# An antibody Fv against a thiamine-binding domain protein

The target is a thiamine-binding protein domain-containing protein from Actinomycetota: MVGTMVLSAPQPKVRELCVLLRFLLKHKAGTMLHVEFTIEPFIEGSPGAHVTVAVAAVERFGLKVEFGPFGSSFSVTKEQLPEVIAELMRAAYGNGATYVSVDVGIE

The starting Fv: VH: QVQLVQSGAEVKKPGASVKVSCKASGYTFLTSHIHWVRQAPGQGLEWMGRIKASNGKTKYAPRLQDRVTMTRDTSTSTVYMELSSLRSEDTAVYYCARWRKTGIEYWGQGTTVTVSS VL: DVVMTQSPLSLPVTLGQPASISCKSSQSLQQFFGDNNLNWFQQRPGQSPRRLIYWGSTRASGVPDRFSGSGSGTDFTLKISRVEAEDVGVYYCMQDLQAPLTFGQGTRLEIK

Here is the predicted structure of the unmutated complex.
């Protein structure tokens, strides 16, 4: 809840403060997190639906999943992270995953 | 600035073990994997394995898996590679390298290990 | 294991001329979603390797644009548009599609 402050007739300093506050909040909100995940069972070169659907769920947020022999990864903001992880888990376990690991850290 | 600083050169006899350290700085240690790659004199590069910094899980090259052990110390941001039952063909420069996102990106300066009788 | 084969193994080049190095893999390096798990590294004399290219064609940060990577699947090429003196060294391709990670034999680039 944001309180509205009543200001005097000359208002340009309030606008400048609002711009500055929005900039500071955007910088804090834009912190990037590195997410690494694995989904079992995994057959090298032949990913099952639990993997392909989970990757698609993550990429629907406009994120690029990077694949490697040691897991998959993507970068995401703090704000998006909870919803992205929820959809990843729903897709993986809804399509036959038996184990999912997720590591998250600040980039 | 990302840096991987390795321990100094080692001279060992056949049958001994060597433990090489790799201290990481300038990045978030826990969000990366550290790989080890060696290079025998005049030869190409051979991947030895990797360790995931966050949980210590490892994957080793099958040729070396019976002799190599990788560990990490998160409090010092340091990874260790130990190779046991050394042979003359283990003479090489041993590199640690950081894997993150797009793959192996930054390399340590290398540690020369010489195995001779 | 994925076998990586480079050619040529020795590449003498006249300063200012282009150079081209081939790398072939024993299986496709293209992952399910399309990117190729192929990297190029440069190792100057007495130095650690340095990444030049990843994902087959993406230049790593700080790498001059005279270096370019191309190819897909099993056939990849590193090109240097105009060779400079500091380009002397050994060039390695590497696949990171599956463990164990494997390198090509290396191509030694020398100035004639």
């Amino acid at each position: 809840m944001v309180g509205t402050m009543v200001l005097s007739a000359p208002q340009p300093k309030v606008r400048e403060l609002c711009v500055l506050l929005r900039f500071l909040l955007k910088h804090k909100a834009g912190t990037m997190l590195h997410v690494e995940f694995t989904i079992e069972p995994f057959i090298e070169g032949s990913p099952g639906a639990h993997v392909t659907v989970a990757v698609a769920a993550v990429e629907r947020f406009g994120l690029k999943v990077e694949f490697g022999p040691f897991g998959s990864s993507f970068s995401v903001t703090k704000e998006q992270l909870p919803e992205v992880i929820a959809e990843l888990m729903r897709a993986a376990y809804g399509n036959g995953a038996t184990y999912v690991s997720v590591d998250v850290g600040i980039e | 600035q990302v840096q991987l600083v390795q321990s100094g050169a080692e001279v060992k006899k056949p049958g001994a073990s060597v433990k090489v350290s790799c201290k990481a700085s300038g990045y978030t240690f826990l969000t990366s994997h550290i790989h080890w790659v060696r290079q025998a004199p005049g030869q190409g590069l051979e991947w030895m394995g990797r360790i995931k910094a966050s949980n210590g899980k490892t994957k080793y090259a099958p040729r070396l898996q019976d002799r190599v052990t990788m560990t990490r110390d998160t409090s010092t941001s340091t990874v260790y590679m130990e190779l046991s039952s050394l042979r003359s063909e283990d003479t090489a420069v041993y590199y640690c390298a950081r894997w993150r996102k797009t793959g192996i990106e930054y390399w340590g300066q290398g540690t020369t290990v010489t195995v001779s009788s | 294991d994925v076998v990586m084969t480079q050619s040529p193994l020795s590449l003498p080049v006249t300063l200012g001329q282009p150079a081209s190095i081939s790398c072939k893999s024993s299986q496709s390096l293209q992952q399910f979603f399309g990117d190729n798990n192929l990297n190029w590294f440069q190792q100057r004399p007495g130095q650690s390797p340095r990444r030049l290219i990843y994902w087959g064609s993406t230049r790593a940060s700080g790498v001059p644009d005279r270096f370019s990577g191309s190819g897909s699947g099993t056939d990849f090429t590193l090109k240097i548009s105009r060779v400079e003196a500091e380009d002397v060294g050994v060039y390695y391709c590497m696949q990171d599609l599956q463990a164990p990670l494997t390198f090509g034999q290396g191509t030694r680039l020398e100035i004639k």

The heavy chain covers target strands carrying H34, E36 and D103, with E107 just beyond. The light chain reaches target F67 and the helix at T52 and V55. Both chains meet around target E66 and the loop bearing P69 and F70.

Numbering is sequential along each chain. All structures and outcomes here are computed predictions, with nothing measured.

## Target F70 and CDR-H3

Step 1 combines heavy-chain R50K and K101P with light-chain D96P. Honestly, the modeled mutant looks like a wash. Heavy-chain K50 still rests on target F70, and light-chain position 96 stays marginal. Heavy-chain P101 gives up lysine's hydrogen bond to target S75 and salt bridge to E107, but lies against E66, S72 and S73, which may compensate. The start remains the working design.

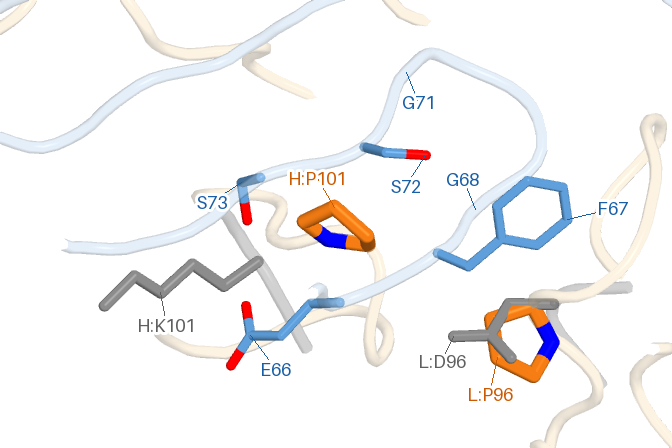
Heavy-chain K101P and light-chain D96P near target E66, F67, S72 and S73, with the old binder overlaid on the new pose, old side chains gray, new ones orange and target residues blue. The close-ups each come from a single predicted structure, whose polar contacts are dashed; the discussion ignores those that don't recur across predictions.

Step 2 makes light-chain D96W and L101W. The modeled complex suggests that the pair greatly loosens binding. Originally, light-chain D96 grazes target G68 and P69, while L101 meets target F70. Neither tryptophan can be placed reliably, so crowding is only a guess.

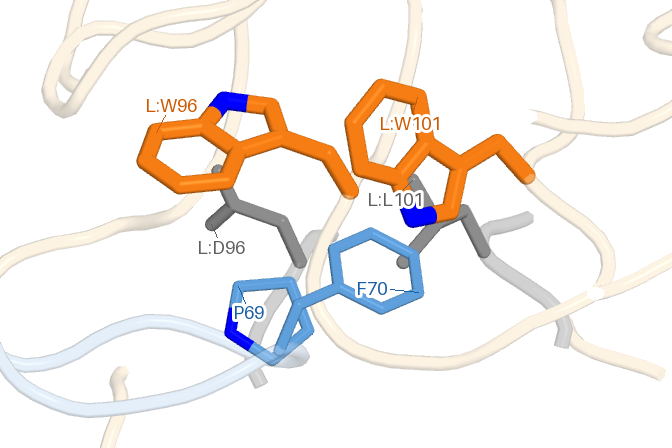
Light-chain L101W and D96W beside target P69 and F70.

Step 3 is heavy-chain R100F. According to the prediction, it makes the binder much better at holding the target. Arginine's salt bridge to target E107 gives way to a ring lying against both H34 and E107, and neighboring heavy-chain K101 gains a salt bridge to target E66. A rigid aromatic face probably covers this patch better than a flexible, well-hydrated charge. This becomes the working design.

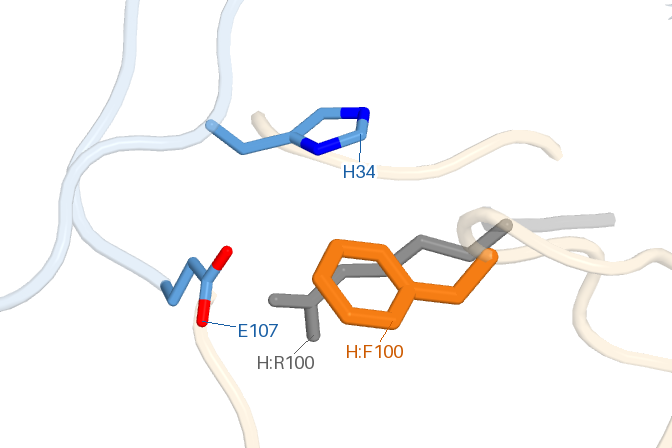
Heavy-chain R100F beside target H34 and E107.

Step 4 is heavy-chain F100V. The computed result is much weaker binding. Valine makes no lasting contact where the ring met target H34 and E107, and the salt bridge from heavy-chain K101 to target E66 disappears. Hydrophobicity alone seems insufficient without reach, and F100 stays.

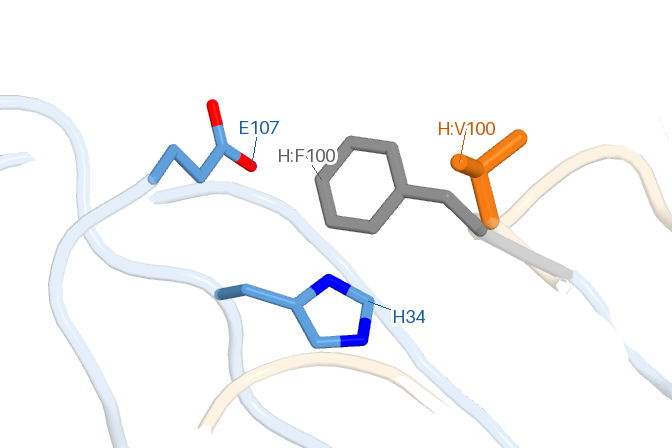
Heavy-chain F100V with target H34 and E107.

## CDR-L1 and the target helix

Step 5 combines heavy-chain K101N with light-chain Q31N and F32G. Predicted affinity probably sinks far below the working design's. Heavy-chain N101 trades contacts with target E66 and S75 for a hydrogen bond to S73. The shortened light-chain residues largely withdraw from target F67, P47 and T52, and light-chain D35 loses its salt bridge to target K64. Any of these losses could contribute.

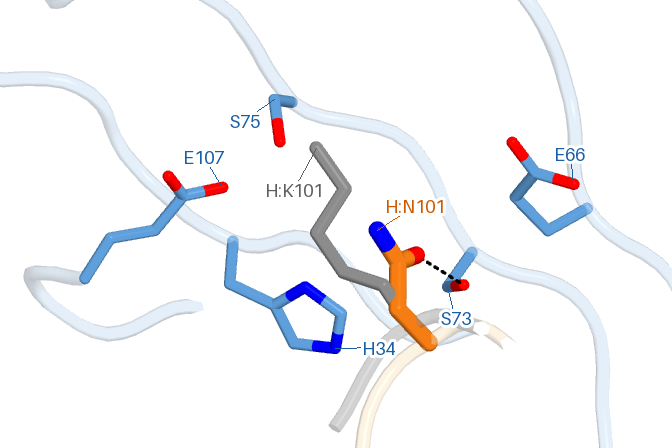
Heavy-chain K101N among target E66, S73 and S75.

Step 6 is light-chain F33N. Frankly, this one looks like a draw in the model. Asparagine keeps the contact with target F67 but leaves helix residues V51, T52 and V55. Neighboring light-chain F32 picks up target V55 and F67, perhaps covering the loss. The working design keeps F33.

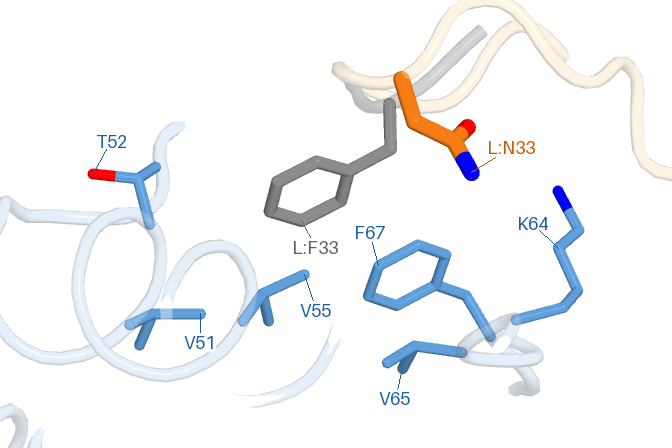
Light-chain F33N near target V51, T52, V55 and F67.

## CDR-H1, CDR-H2 and their surroundings

Step 7 pairs heavy-chain T31I and K59W. The modeled complex points to tighter binding. I31 keeps threonine's contacts with target H34 and G105 and adds E107, while W59 replaces lysine against target F70. Heavy-chain W99 also gains target G68, though heavy-chain T28 loses some contact with the target's C-terminus. Extra nonpolar surface plausibly helps, but neither mutation is tested alone. Both carry forward.

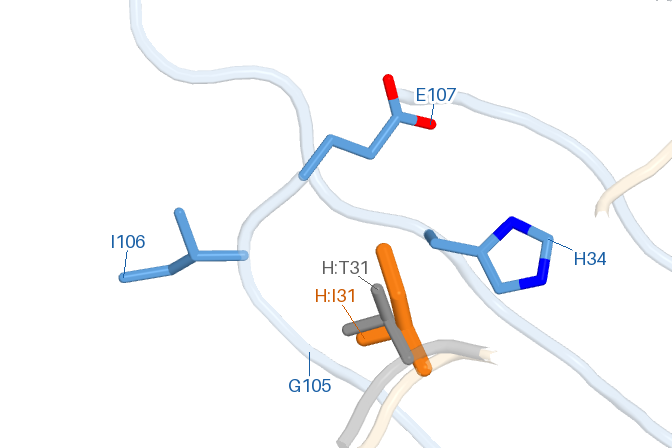
Heavy-chain T31I beside target H34, G105, I106 and E107.

Step 8 is heavy-chain W59Y. By the prediction, the binder is no better or worse at holding the target. Either ring sits against target F70, suggesting that tryptophan's extra size is dispensable. W59 stays.

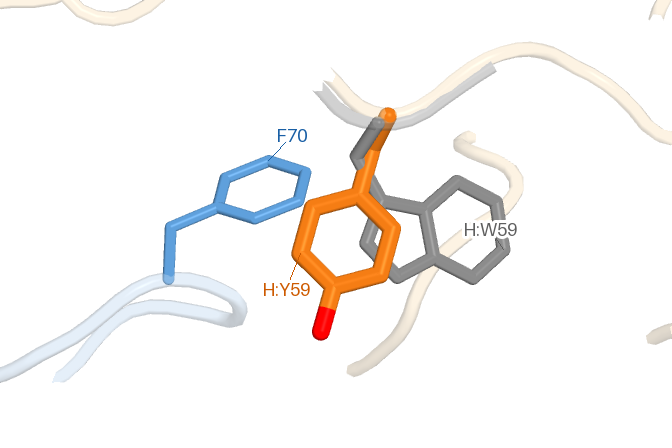
Heavy-chain W59Y next to target F70.

Step 9 pairs heavy-chain R50Y with light-chain L97S. The calculation gives weaker binding. Y50 touches target F70 as arginine did, but heavy-chain W59 loses that contact, so the rings may compete for room. Light-chain L97 only brushed target E44 and P69, and serine brushes just P69. Its share of the decline is unresolved.

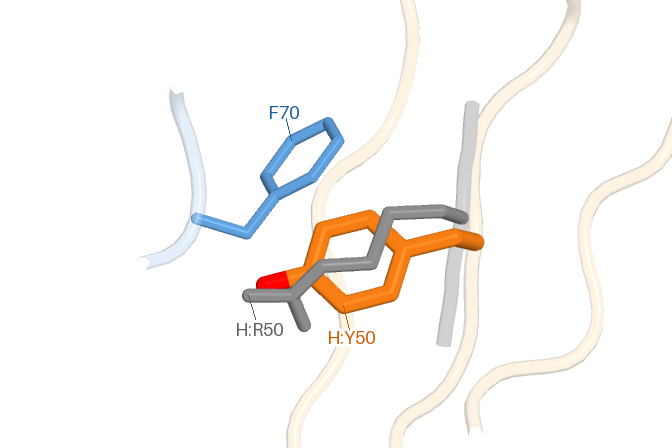
Heavy-chain R50Y next to target F70.

Step 10 combines heavy-chain R50M and K101R with light-chain D96H. Modeled affinity probably falls below the working design's. M50 still meets target F70, and H96 remains peripheral. R101 keeps the hydrogen bond to target S75 but loses the E66 salt bridge, while heavy-chain K52 loses its bridge to target D103. Those lost ion pairs may explain the drop, even though K101R conserves charge.

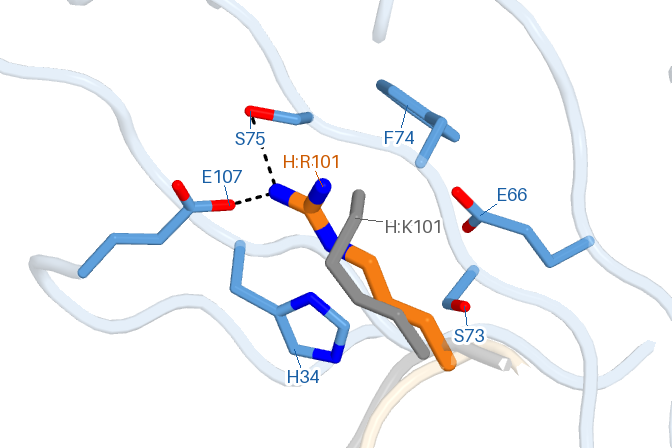
Heavy-chain K101R among target H34, E66, S75 and E107.

Step 11 is heavy-chain R50V alone. Honestly, the prediction looks like a wash. Valine still reaches target F70, and light-chain L101 regains it, while light-chain N37 loses a hydrogen bond to the target's F67 backbone. Arginine's charge and length appear unnecessary here, though the working design keeps it.

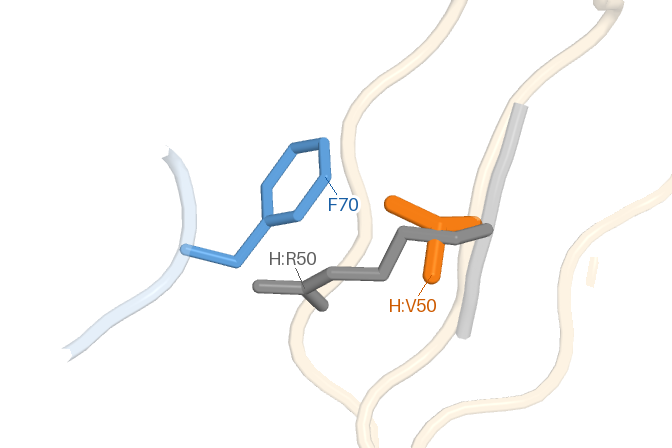
Heavy-chain R50V beside target F70.

## CDR-L3 and the polar contacts

Step 12 combines heavy-chain K101Q with light-chain N37D and L101I. The modeled complex suggests much looser binding. Q101 hydrogen-bonds to target S75 and E107 but cannot keep the E66 salt bridge. D37 loses the hydrogen bond to the target's F67 backbone, and I101 merely skims target F70 where leucine rested on P69. Removing a positive charge and adding a negative one near target E66 is a plausible penalty.

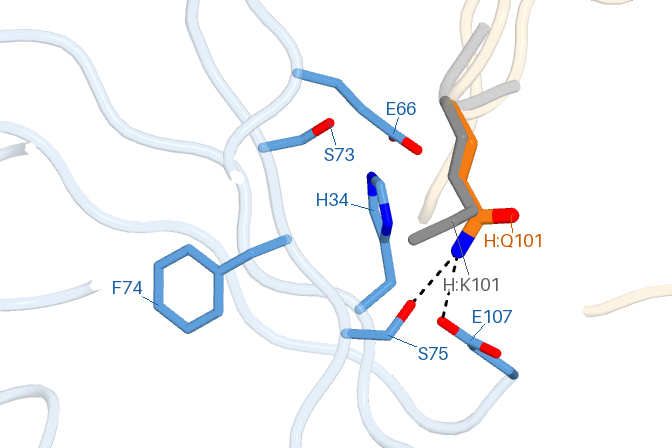
Heavy-chain K101Q among target E66, S75 and E107.

Step 13 pairs heavy-chain R50Y with light-chain L101F. The prediction has the binder holding the target far less well. Y50 keeps target F70, and F101 extends from target P69 onto F70, but heavy-chain W47 and W59 both lose that ring. The added aromatics may displace existing partners.

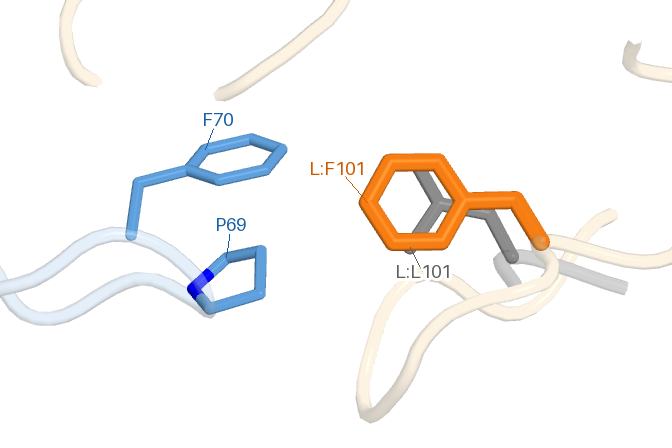
Light-chain L101F beside target P69 and F70.

Step 14 combines heavy-chain K52R with light-chain F32G and L97I. Computed binding comes out weaker. R52 keeps the salt bridge to target E36 but loses D103, and G32 gives up target P47 and T52. I97 is as marginal as leucine, so the other mutations are the likelier causes.

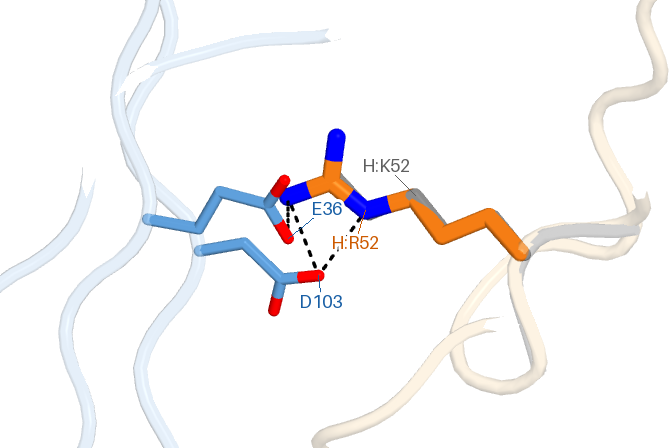
Heavy-chain K52R with target E36 and D103.

Step 15 combines heavy-chain A53I and E105D with light-chain L97F. Predicted affinity probably rises above the working design's. F97 settles against target E44, which leucine only grazed, although heavy-chain H35 loses target F70. Neither mutated heavy-chain position contacts the target steadily, before or after. The new ring is the visible candidate, but indirect effects from the others remain possible. All three carry forward.

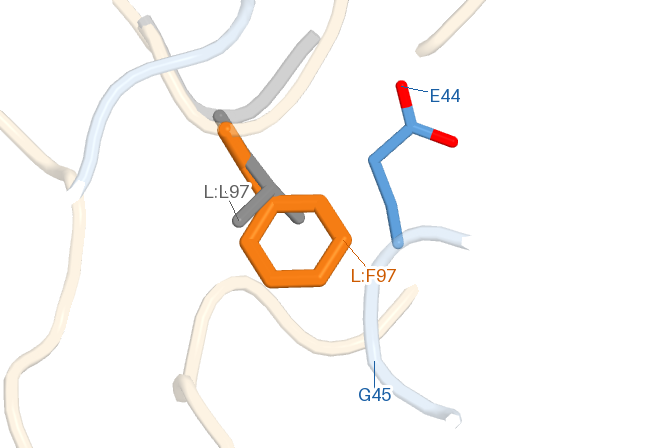
Light-chain L97F beside target E44 and G45.

## The whole interface

The best design carries heavy-chain T31I, A53I, K59W, R100F and E105D plus light-chain L97F. Its interface is confidently modeled, and it is predicted to bind far better than the start.

Its sequence: VH: QVQLVQSGAEVKKPGASVKVSCKASGYTFLISHIHWVRQAPGQGLEWMGRIKISNGKTWYAPRLQDRVTMTRDTSTSTVYMELSSLRSEDTAVYYCARWFKTGIDYWGQGTTVTVSS VL: DVVMTQSPLSLPVTLGQPASISCKSSQSLQQFFGDNNLNWFQQRPGQSPRRLIYWGSTRASGVPDRFSGSGSGTDFTLKISRVEAEDVGVYYCMQDFQAPLTFGQGTRLEIK

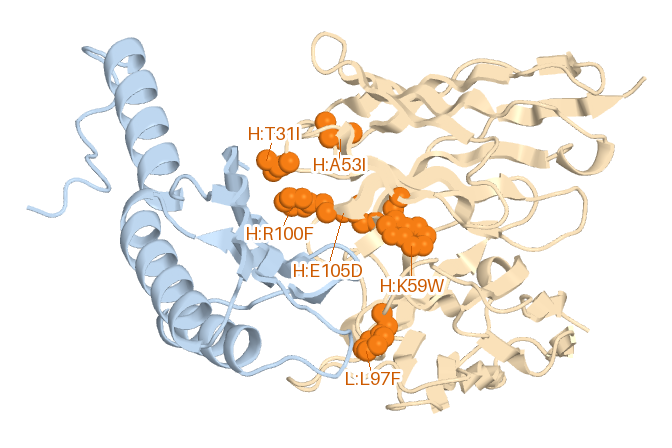
The final complex, with the target pale blue, the binder pale orange and side chains that differ from the start as orange spheres.

The predictions most clearly favor phenylalanine at heavy-chain 100, against target H34 and E107, over arginine or valine. With support only from grouped mutations, they also favor isoleucine at heavy-chain 31, an aromatic at heavy-chain 59 against target F70, and phenylalanine at light-chain 97 against target E44.

Among polar contacts, they lean toward lysine at heavy-chain 52 for target E36 and D103, and asparagine at light-chain 37 for the target backbone. Lysine also seems to suit heavy-chain 101 near target E66, although proline is tolerated in one combination on the starting design. Heavy-chain 50 accepts valine and light-chain 33 accepts asparagine.

The combinations they disfavor strip the ring from light-chain 32, add negative charge near target E66, or put more aromatic bulk around target P69 and F70 through heavy-chain 50 or light-chain 96 and 101.